Designing a nanobody against a Streptomyces pyridoxamine 5'-phosphate oxidase domain protein

A site that mixes aromatic rings and other nonpolar groups with polar and charged ones poses a chemical problem: a binder must cover the greasy parts without burying polar groups that have no partner. Here the site belongs to a pyridoxamine 5'-phosphate oxidase N-terminal domain-containing protein from Streptomyces, and the binder is a nanobody. All structures and outcomes below are computed predictions, and none has been tested in the laboratory.

Target sequence: MPLMRYGWEPQLGGGEGRAPRRGYRGPSTPPNRPLEDPVPVPLGEDVLALLRLPSTCYIATTMPDGSPQLTQTWVDTDGEHVLINSVESHQKTRNIARDPRVAIAVADPAQPASYVQIRGRVVRVTTEGAAEHIEALAQKYLGGPYPWFGGRDQVRVLYVIQPERISSPRG

Starting nanobody: QLQLVESGGGLVQAGGSLRLSCTASGSTLIMGWFRQGPGKEREFVASIDRLDGEIYYVDSVKGRFTISRDNAKNTLYLQMNSLKSEDTAVYYCAAISPGRVRLELHWGKGTRVTVSS

Co-folded model of the target and the binder:
């Protein structure tokens, strides 16, 4: 089954406001009533269940030039946030420090076509509890202790991610 | 069950070279080398990620050891140059592989490297 890459959007350059001249393609900024700032969204029961499985997870971050970087990672949740463990010196940590917006795909390994997309932002990057967190992830994914495939001098960090939008083919 | 079989250990004089091999009997996601010296805890040496090819070394071996992988032979190598007495250890191959329910961590039985002065 080919993977469904959810996340492309129509490529509309502004769309709604009309310029008076033919050929004007400037961005349209409709005079809308301002929406409220994006608010956190809850992780529903099905998404929580998926995050608690040893699910396949990819995270997209923004490189300095604005292009995406996509990497595979382990994932869990504290019930409210998506939690990802990484390394302080890795590129995605630097990307997040510059631009905290992320997109995450999580797939049930038994049903990979039924993935969930989560868009949100990293609200905290911390070393506090990060070594314990990677051990907890290792227990979930490996059934045992983390083997430290980068050495013990590696500085682990925890990304605390606030969901802002969740999309699932399951509806 | 995944099997990891190491070879290539032996006795070598300081400044010499050895090449370790580890053949996996099945699919792996990440493979690496660890070592345990006399009276010491097992420590990480080097690893390579199957998908993106990311390579990591412990600082004490950078510039002297080279990890590589032959995907067709499903074999991990560690080329060890400029060996020092402190490199004396049992070297273990480790791998993470897919399992039925979750990922599985596997260790080889180890191969002994002795560096004499």
């Amino acid at each position: 089954m080919p993977l469904m890459r959810y996340g492309w959007e129509p490529q509309l350059g502004g769309g709604e406001g009309r310029a008076p001249r033919r050929g004007y393609r400037g961005p349209s900024t409709p005079p809308n009533r301002p929406l409220e700032d994006p608010v956190p969204v809850p992780l529903g029961e099905d998404v929580l269940a998926l995050l608690r499985l040893p699910s396949t997870c990819y995270i997209a971050t923004t490189m300095p030039d604005g292009s995406p970087q996509l990497t595979q990672t382990w994932v869990d949740t504290d019930g409210e946030h998506v939690l990802i463990n990484s390394v302080e010196s890795h590129q995605k940590t630097r990307n997040i420090a510059r631009d905290p917006r992320v997109a995450i795909a999580v797939a049930d390994p038994a049903q990979p076509a039924s993935y969930v997309q989560i868009r949100g932002r990293v609200v905290r990057v911390t070393t506090e509890g990060a070594a314990e967190h990677i051990e907890a992830l290792a227990q979930k994914y490996l059934g045992g202790p983390y083997p430290w495939f980068g050495g013990r001098d590696q500085v682990r960090v925890l990304y605390v991610i606030q969901p802002e939008r969740i999309s699932s083919p399951r509806g | 069950q995944l099997q990891l079989v190491e070879s290539g250990g032996g006795l070598v004089q300081a400044g010499g070279s050895l090449r370790l091999s580890c053949t996996a009997s099945g699919s792996t996601l990440i493979m690496g080398w660890f070592r345990q010296g006399p009276g010491k805890e097992r420590e990480f040496v080097a690893s390579i990620d199957r998908l993106d090819g990311e390579i990591y070394y412990v600082d004490s071996v950078k510039g002297r050891f080279t990890i590589s992988r032959d995907n067709a032979k499903n074999t991990l190598y560690l080329q060890m140059n400029s060996l020092k007495s402190e490199d004396t250890a049992v070297y273990y191959c480790a791998a993470i592989s897919p399992g039925r329910v979750r990922l599985e961590l596997h260790w080889g039985k180890g191969t002994r490297v002795t560096v004499s002065s």

Residues are numbered sequentially along each chain, not by an antibody scheme. At the start, binder Ile30, Phe34, Phe44, Ala94, Ile96 and Leu105 surround target Phe149, while the third binding loop, CDR3, lies against target Tyr141 and Leu142. Each step makes substitutions in the reference, meaning the best design so far, and is compared with it.

1. Problem: Binder Leu29, in CDR1, has no lasting contact, and Val101, in CDR3, grazes target Pro54. What do L29Q and V101G do? Solution: The pair is expected to enhance affinity and is carried forward. Gln29 brushes target Gln72, and Gly101 lies near target Pro54 and Pro109. Binder Ser47 now rests on target Phe149, and binder Tyr56 on target His90 and Gly150. The new residues touch so lightly that the benefit may be indirect.

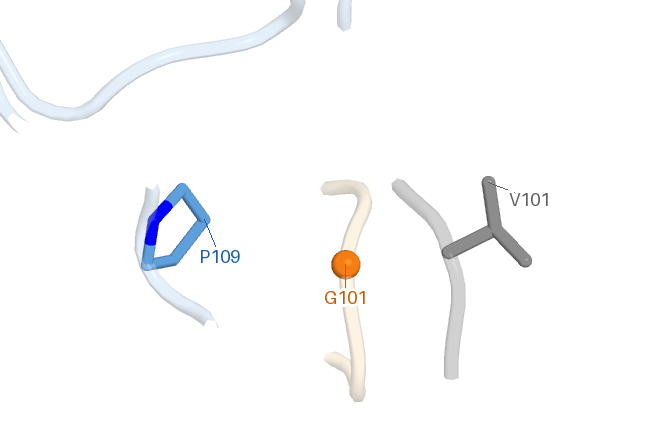
V101G near target Pro109, with the old side chain gray, the new residue orange and the target blue. Only one of the repeated predictions is pictured each time, with dashes for its possible hydrogen bonds; the text counts only contacts that most of the models share.

2. Problem: Binder Ser47, just before CDR2, rests on target Phe149. Leu103, in CDR3, contacts target Trp74 and Tyr141, sharing a backbone hydrogen bond with the latter. How do S47T and L103N fare? Solution: This design is predicted to bind more tightly and becomes the reference. Thr47 stays on target Phe149. Asn103 keeps both interactions with target Tyr141 and hydrogen-bonds to target Trp74. An amide can pair with the indole NH as leucine cannot, which may explain the gain, though Thr47 could contribute.

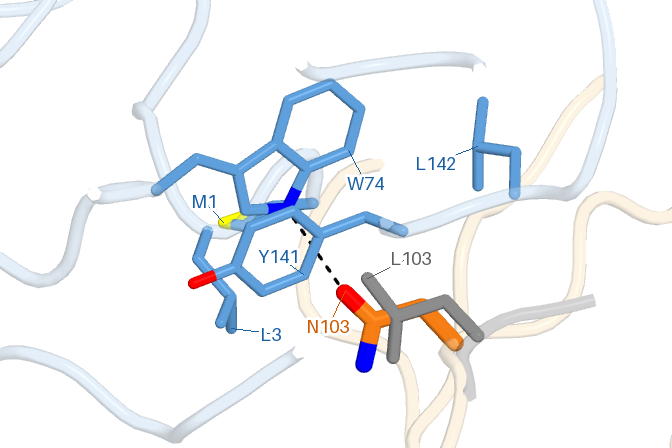
L103N beside target Trp74, Tyr141 and Leu142.

3. Problem: Binder Gly32, in the framework, skims target Phe149, and Asn103 bonds to target Trp74 and Tyr141. What follows from G32P and N103Y? Solution: The variant underperforms by a wide margin in silico. Pro32 meets target Phe149, but Tyr103 lacks the bond to target Trp74 and the binder shifts, separating its Ala94 from target Phe149. Either larger residue may crowd the interface.

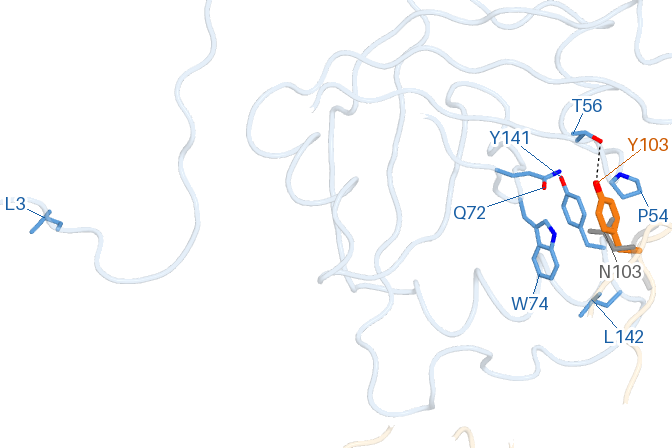
N103Y with target Gln72, Trp74 and Tyr141.

4. Problem: Binder Tyr56, just after CDR2, now only grazes target His90, and Gly101 lies near target Pro54 and Pro109. What about Y56M and G101Y? Solution: The variant outperforms the reference in silico and replaces it. Met56 settles against target Val87 and Gly150, while Tyr101 remains peripheral. Binder Gln29 gains a hydrogen bond to target Gln72, binder Asp52 a salt bridge to target Lys92, and binder Glu54 a hydrogen bond to the backbone of target Gln91. Flexible methionine may let CDR2 seat better, although its effect is not isolated.

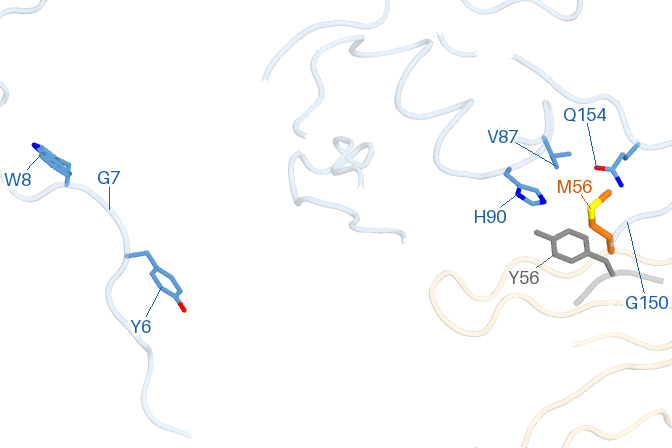
Y56M among target Val87, His90 and Gly150.

5. Problem: In CDR3, binder Arg102 leans on target Pro54 and Tyr141, and Glu104 brushes target Leu142. What comes of R102F and E104D? Solution: Much weaker binding is predicted. Phe102 keeps target Pro54 but loses Tyr141, Asp104 remains marginal, and the salt bridge to target Lys92 disappears. A rigid ring may be unable to span what arginine's long chain does.

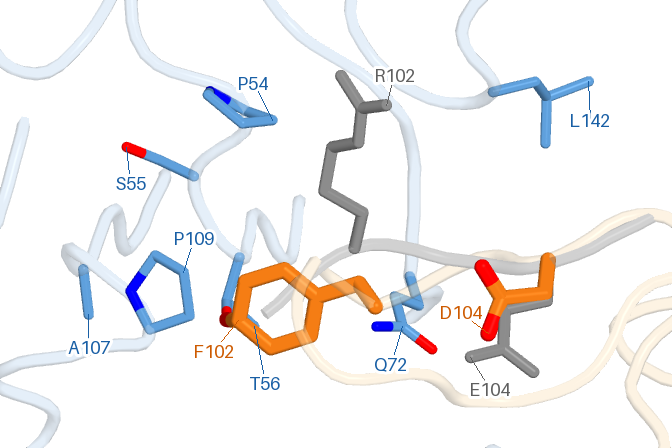
R102F and E104D near target Pro54 and Leu142, with the old binder laid onto the new pose.

6. Problem: Binder Glu54, in CDR2, touches target His90 and bonds to the target Gln91 backbone, while Met56 covers target Val87 and Gly150. How do E54R and M56Y compare? Solution: They are expected to reduce affinity. Tyr56 hydrogen-bonds to target His90 but leaves Val87. Arg54 loses the backbone bond and approaches target Arg94, and the salt bridge to target Lys92 breaks. Repulsion between the arginines plausibly adds to the cost.

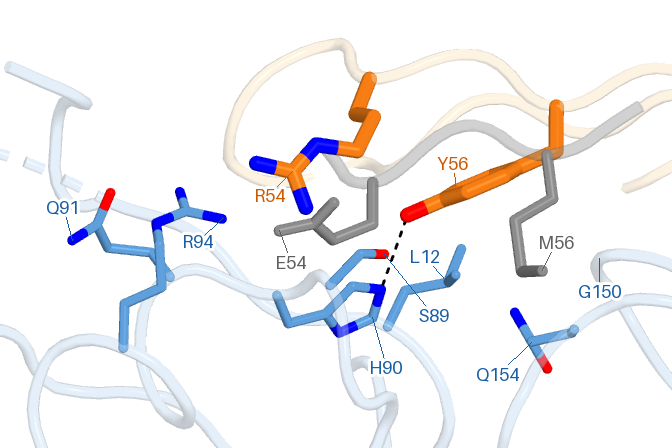
M56Y and E54R with target His90, Gln91 and Arg94.

7. Problem: Binder Ile96, early in CDR3, contacts target Trp74, Leu142 and Phe149, and Met56 contacts target Val87 and Gly150. What happens with M56Y and I96L? Solution: The design is predicted to bind far more weakly. Leu96 trades target Trp74 for target Leu3, and Tyr56 again trades target Val87 for His90. Binder Thr47 gains a bond to the target Phe149 backbone, but contacts with target Gln72 and Lys92 vanish. Side-chain shape seems to matter here beyond hydrophobicity.

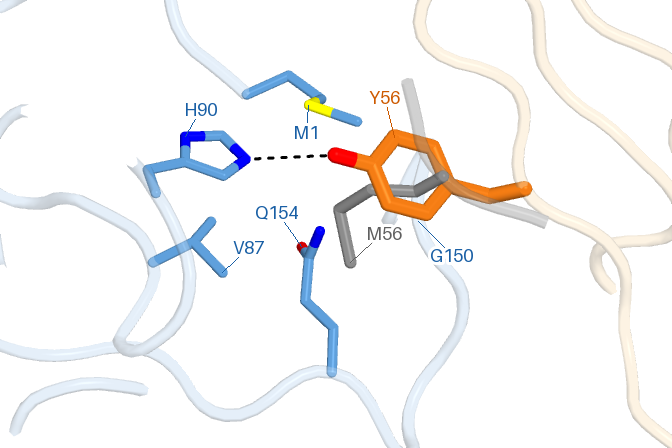
M56Y beside target Val87, His90 and Gly150.

8. Problem: Binder Ala95, at the base of CDR3, scarcely reaches target Phe149, while Asn103 bonds to target Trp74 and Tyr141. What do A95D and N103D do? Solution: In silico, the pair underperforms severely. No reliable bound arrangement emerges, so new contacts cannot be read. Placing carboxylates in largely nonpolar surroundings probably carries a heavy desolvation cost.

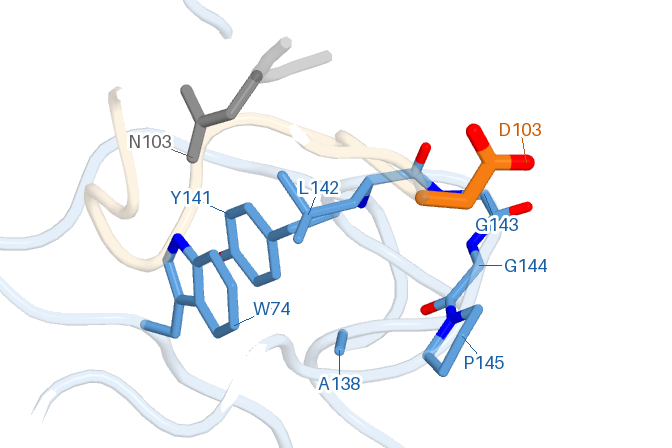
N103D near target Trp74 and Tyr141, with the variant laid onto the earlier design's pose.

9. Problem: Binder Gln29 hydrogen-bonds to target Gln72, and Asn103 to target Trp74 and Tyr141. What if Q29L and N103L restore the starting leucines? Solution: A large reduction in affinity is expected. Leu29 finds no stable partner, and Leu103 touches target Trp74 without bonding to it. The binder shifts and loses its links to target Gln91 and Lys92. Directional bonds from the amides may help hold it in register.

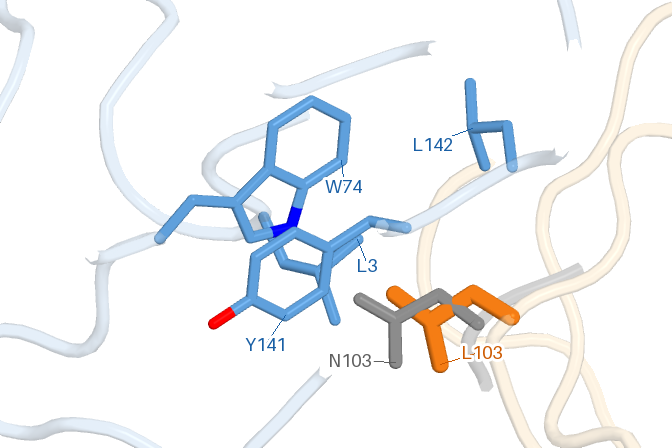
N103L with target Trp74, Tyr141 and Leu142.

10. Problem: Binder Met56 lies on target Val87 and Gly150, and Asn103 engages target Trp74 and Tyr141. How do M56Y and N103S fare? Solution: This variant is predicted to bind much more weakly. Tyr56 bonds to target His90 in place of methionine's packing, and the salt bridge to target Lys92 is lost. Ser103 holds target Tyr141 but seems too short to reach target Trp74.

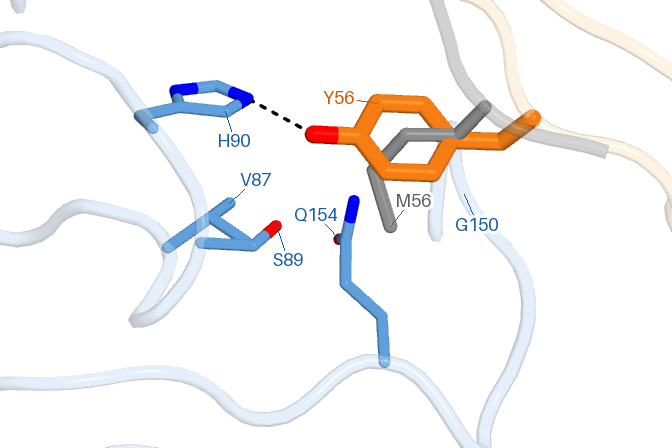
M56Y near target Val87, Ser89 and His90.

11. Problem: Binder Met56 spans target Val87 and Gly150, while Ala95 grazes target Phe149. What results from M56L and A95S? Solution: The design underperforms in silico. Ser95 remains marginal, and Leu56 retains only target Gly150. The links to target Gln91 and Lys92 go, as does binder Leu105's contact with target Phe149. Branched leucine may lack methionine's reach.

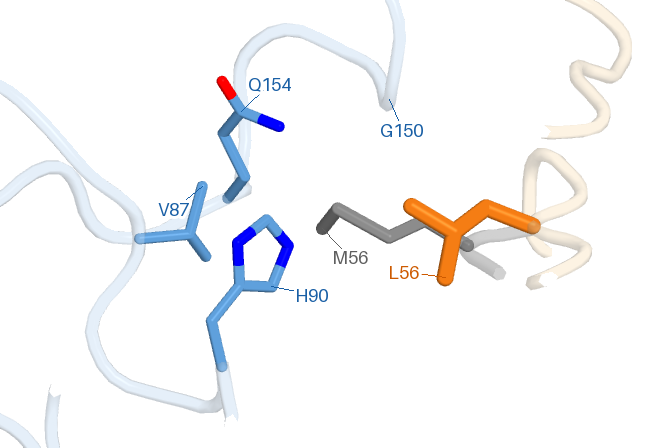
M56L among target Val87, His90 and Gly150.

12. Problem: Binder Leu105, late in CDR3, contacts target Leu142, Pro147 and Phe149, and Met56 contacts target Val87 and Gly150. What about M56Y with L105I? Solution: Together they are expected to reduce affinity sharply. Ile105 keeps only target Phe149. Tyr56 touches target Val87 and His90, and binder Thr47 bonds to the target Phe149 backbone, yet the salt bridge to target Lys92 breaks. Branching nearer the backbone may leave the nonpolar patch less covered.

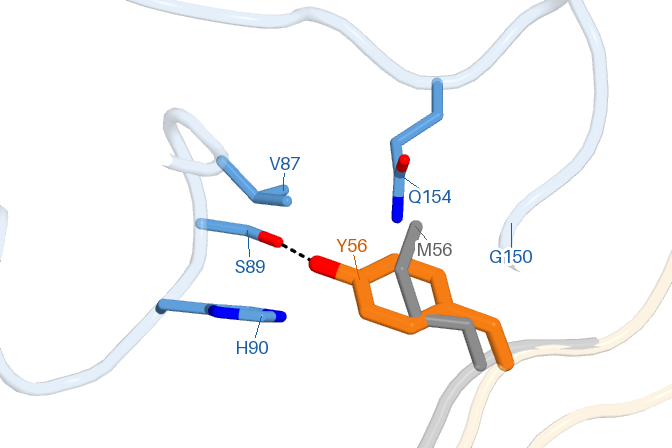
M56Y with target Val87, His90 and Gln154.

13. Problem: Binder Glu54 engages target His90 and Gln91, and Asn103 engages target Trp74 and Tyr141. What do E54R and N103L bring? Solution: The prediction is for far weaker binding. Arg54 merely brushes target Tyr6, and Leu103 cannot hydrogen-bond to target Trp74. The binder moves, bringing its Trp107 onto target Pro147 but leaving target Gln72. Removing two polar anchors probably lets it slide.

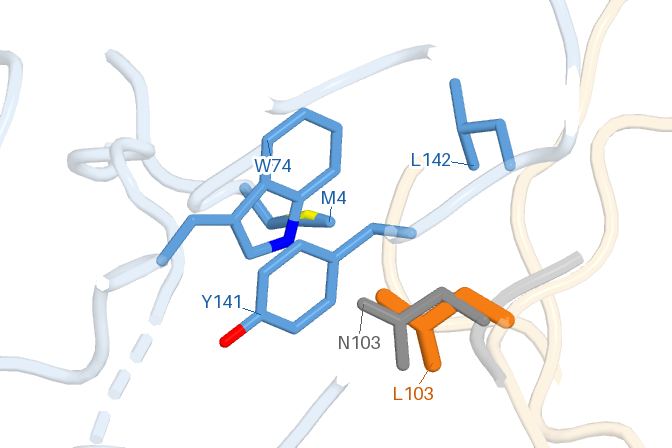
N103L beside target Met4, Trp74 and Tyr141.

14. Problem: Binder Thr47 rests on target Phe149, and Ile96 on target Trp74, Leu142 and Phe149. How do T47V and I96V compare? Solution: The variant is predicted to bind more weakly. Both valines keep target Phe149, but Val96 no longer reaches target Trp74. Its shorter side chain is a likely cause, though losing the threonine hydroxyl may also count.

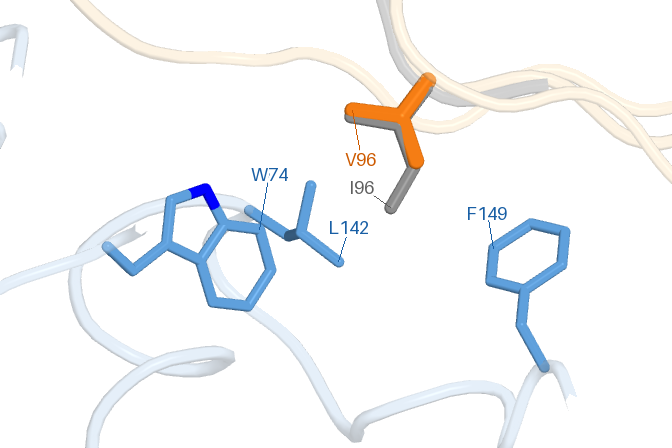
I96V with target Trp74, Leu142 and Phe149.

15. Problem: Binder Arg100, in CDR3, skims target Pro109 and Ala110, and Asn103 bonds to target Trp74 and Tyr141. What follows from R100L and N103G? Solution: This pair underperforms in silico. Leu100 settles on target Pro109, and binder Tyr101 engages target Pro54 and Asp108. However, Gly103 keeps only the backbone bond, and binder Gln29, Phe34 and Ile96 lose interactions with target Gln72, Pro147 and Trp74, respectively. Gains at the rim apparently do not repay these losses.

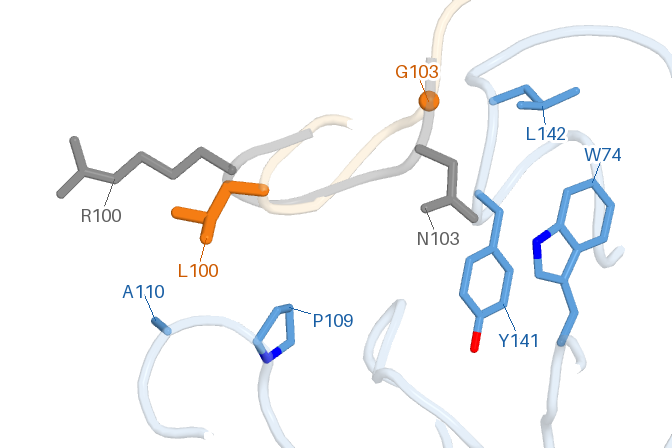
N103G and R100L near target Trp74, Pro109 and Tyr141.

16. Problem: Binder Asp52, in CDR2, touches target Thr71 and pairs with target Lys92, while Leu105 covers target Leu142, Pro147 and Phe149. What happens with D52E and L105K? Solution: These substitutions are expected to reduce affinity greatly. The modelled complex is too uncertain to show contacts. Lysine's charge probably suits the nonpolar patch poorly, and the longer glutamate may misplace the salt bridge.

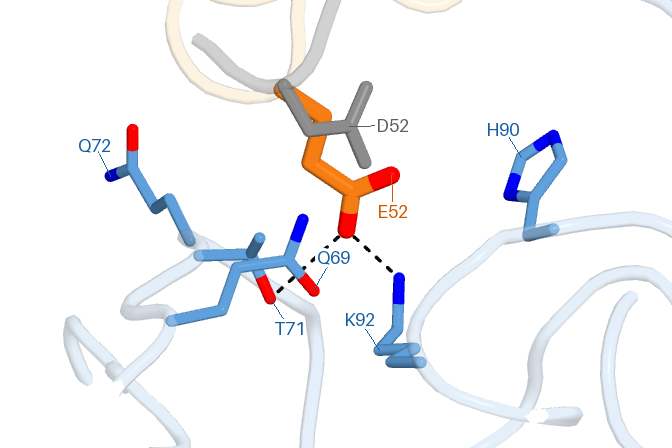
D52E beside target Thr71, Gln72 and Lys92.

17. Problem: Binder Gly32 and Ala95 both lie at the edge of contact with target Phe149. What do G32Y and A95V do? Solution: The design underperforms heavily in silico, with no trustworthy placement on the target. The added bulk may fill the space that target Phe149 needs, or disturb the nanobody's own packing.

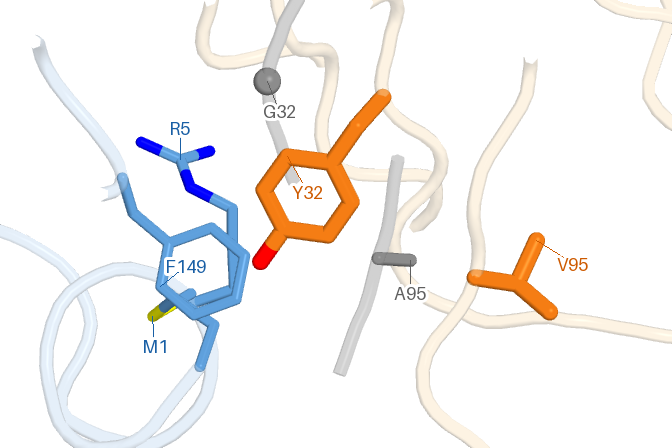
G32Y and A95V near target Phe149.

18. Problem: Binder Gly32 grazes target Phe149, and Met56 lies on target Val87 and Gly150. How do G32W and M56S fare? Solution: Binding is predicted to be much weaker, and no dependable complex emerges. Tryptophan may block the hollow for target Phe149, while serine is probably too small to replace methionine's packing.

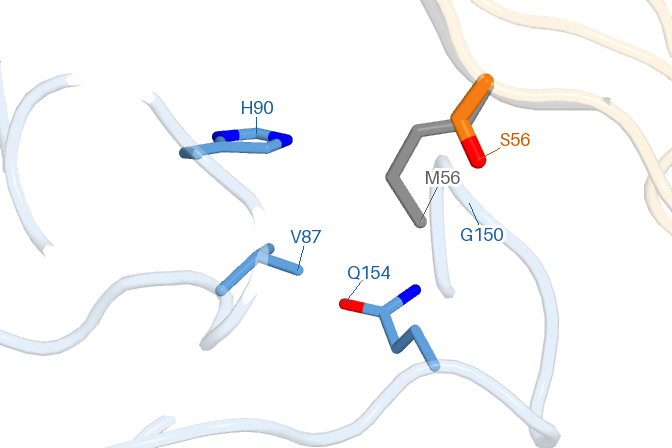
M56S near target Val87 and Gly150, with the variant laid onto the earlier design's pose.

The best design overall is the reference from step 4. It carries L29Q, S47T, Y56M, V101Y and L103N, and is predicted to bind far more tightly than the starting nanobody.

Final sequence: QLQLVESGGGLVQAGGSLRLSCTASGSTQIMGWFRQGPGKEREFVATIDRLDGEIMYVDSVKGRFTISRDNAKNTLYLQMNSLKSEDTAVYYCAAISPGRYRNELHWGKGTRVTVSS

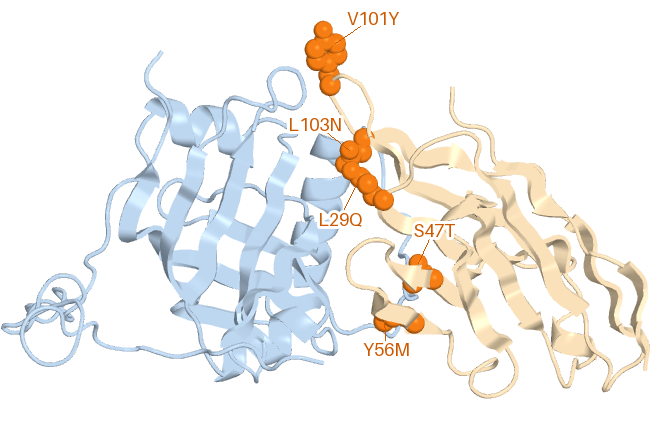
The whole final complex, with the target pale blue, the binder pale orange and side chains that differ from the start as orange spheres.

The predictions favor a nonpolar cradle for target Phe149, formed by binder Ile30, Phe34, Phe44, Thr47, Ala94, Ile96 and Leu105, with small residues left at 32 and 95. Shape appears to count: isoleucine at 96 also reaches target Trp74, and leucine at 105 covers target Leu142 and Pro147.

Around that cradle, they favor well-placed polar groups. Binder Asn103 bonds to target Trp74 and the Tyr141 backbone, binder Gln29 to target Gln72, binder Asp52 to target Lys92, and binder Glu54 to the target Gln91 backbone. Long, flexible side chains complete the fit, with binder Met56 on target Val87 and Gly150, and binder Arg102 across target Pro54 and Tyr141.

Because substitutions come in pairs, each single preference is an inference. With that caution, the predictions argue against bulk at binder position 32, charge at 95, 103 or 105, arginine at 54, aromatic rings at 56 or 102, and any substitution that gives up the hydrogen bond to target Trp74 or the salt bridge to target Lys92.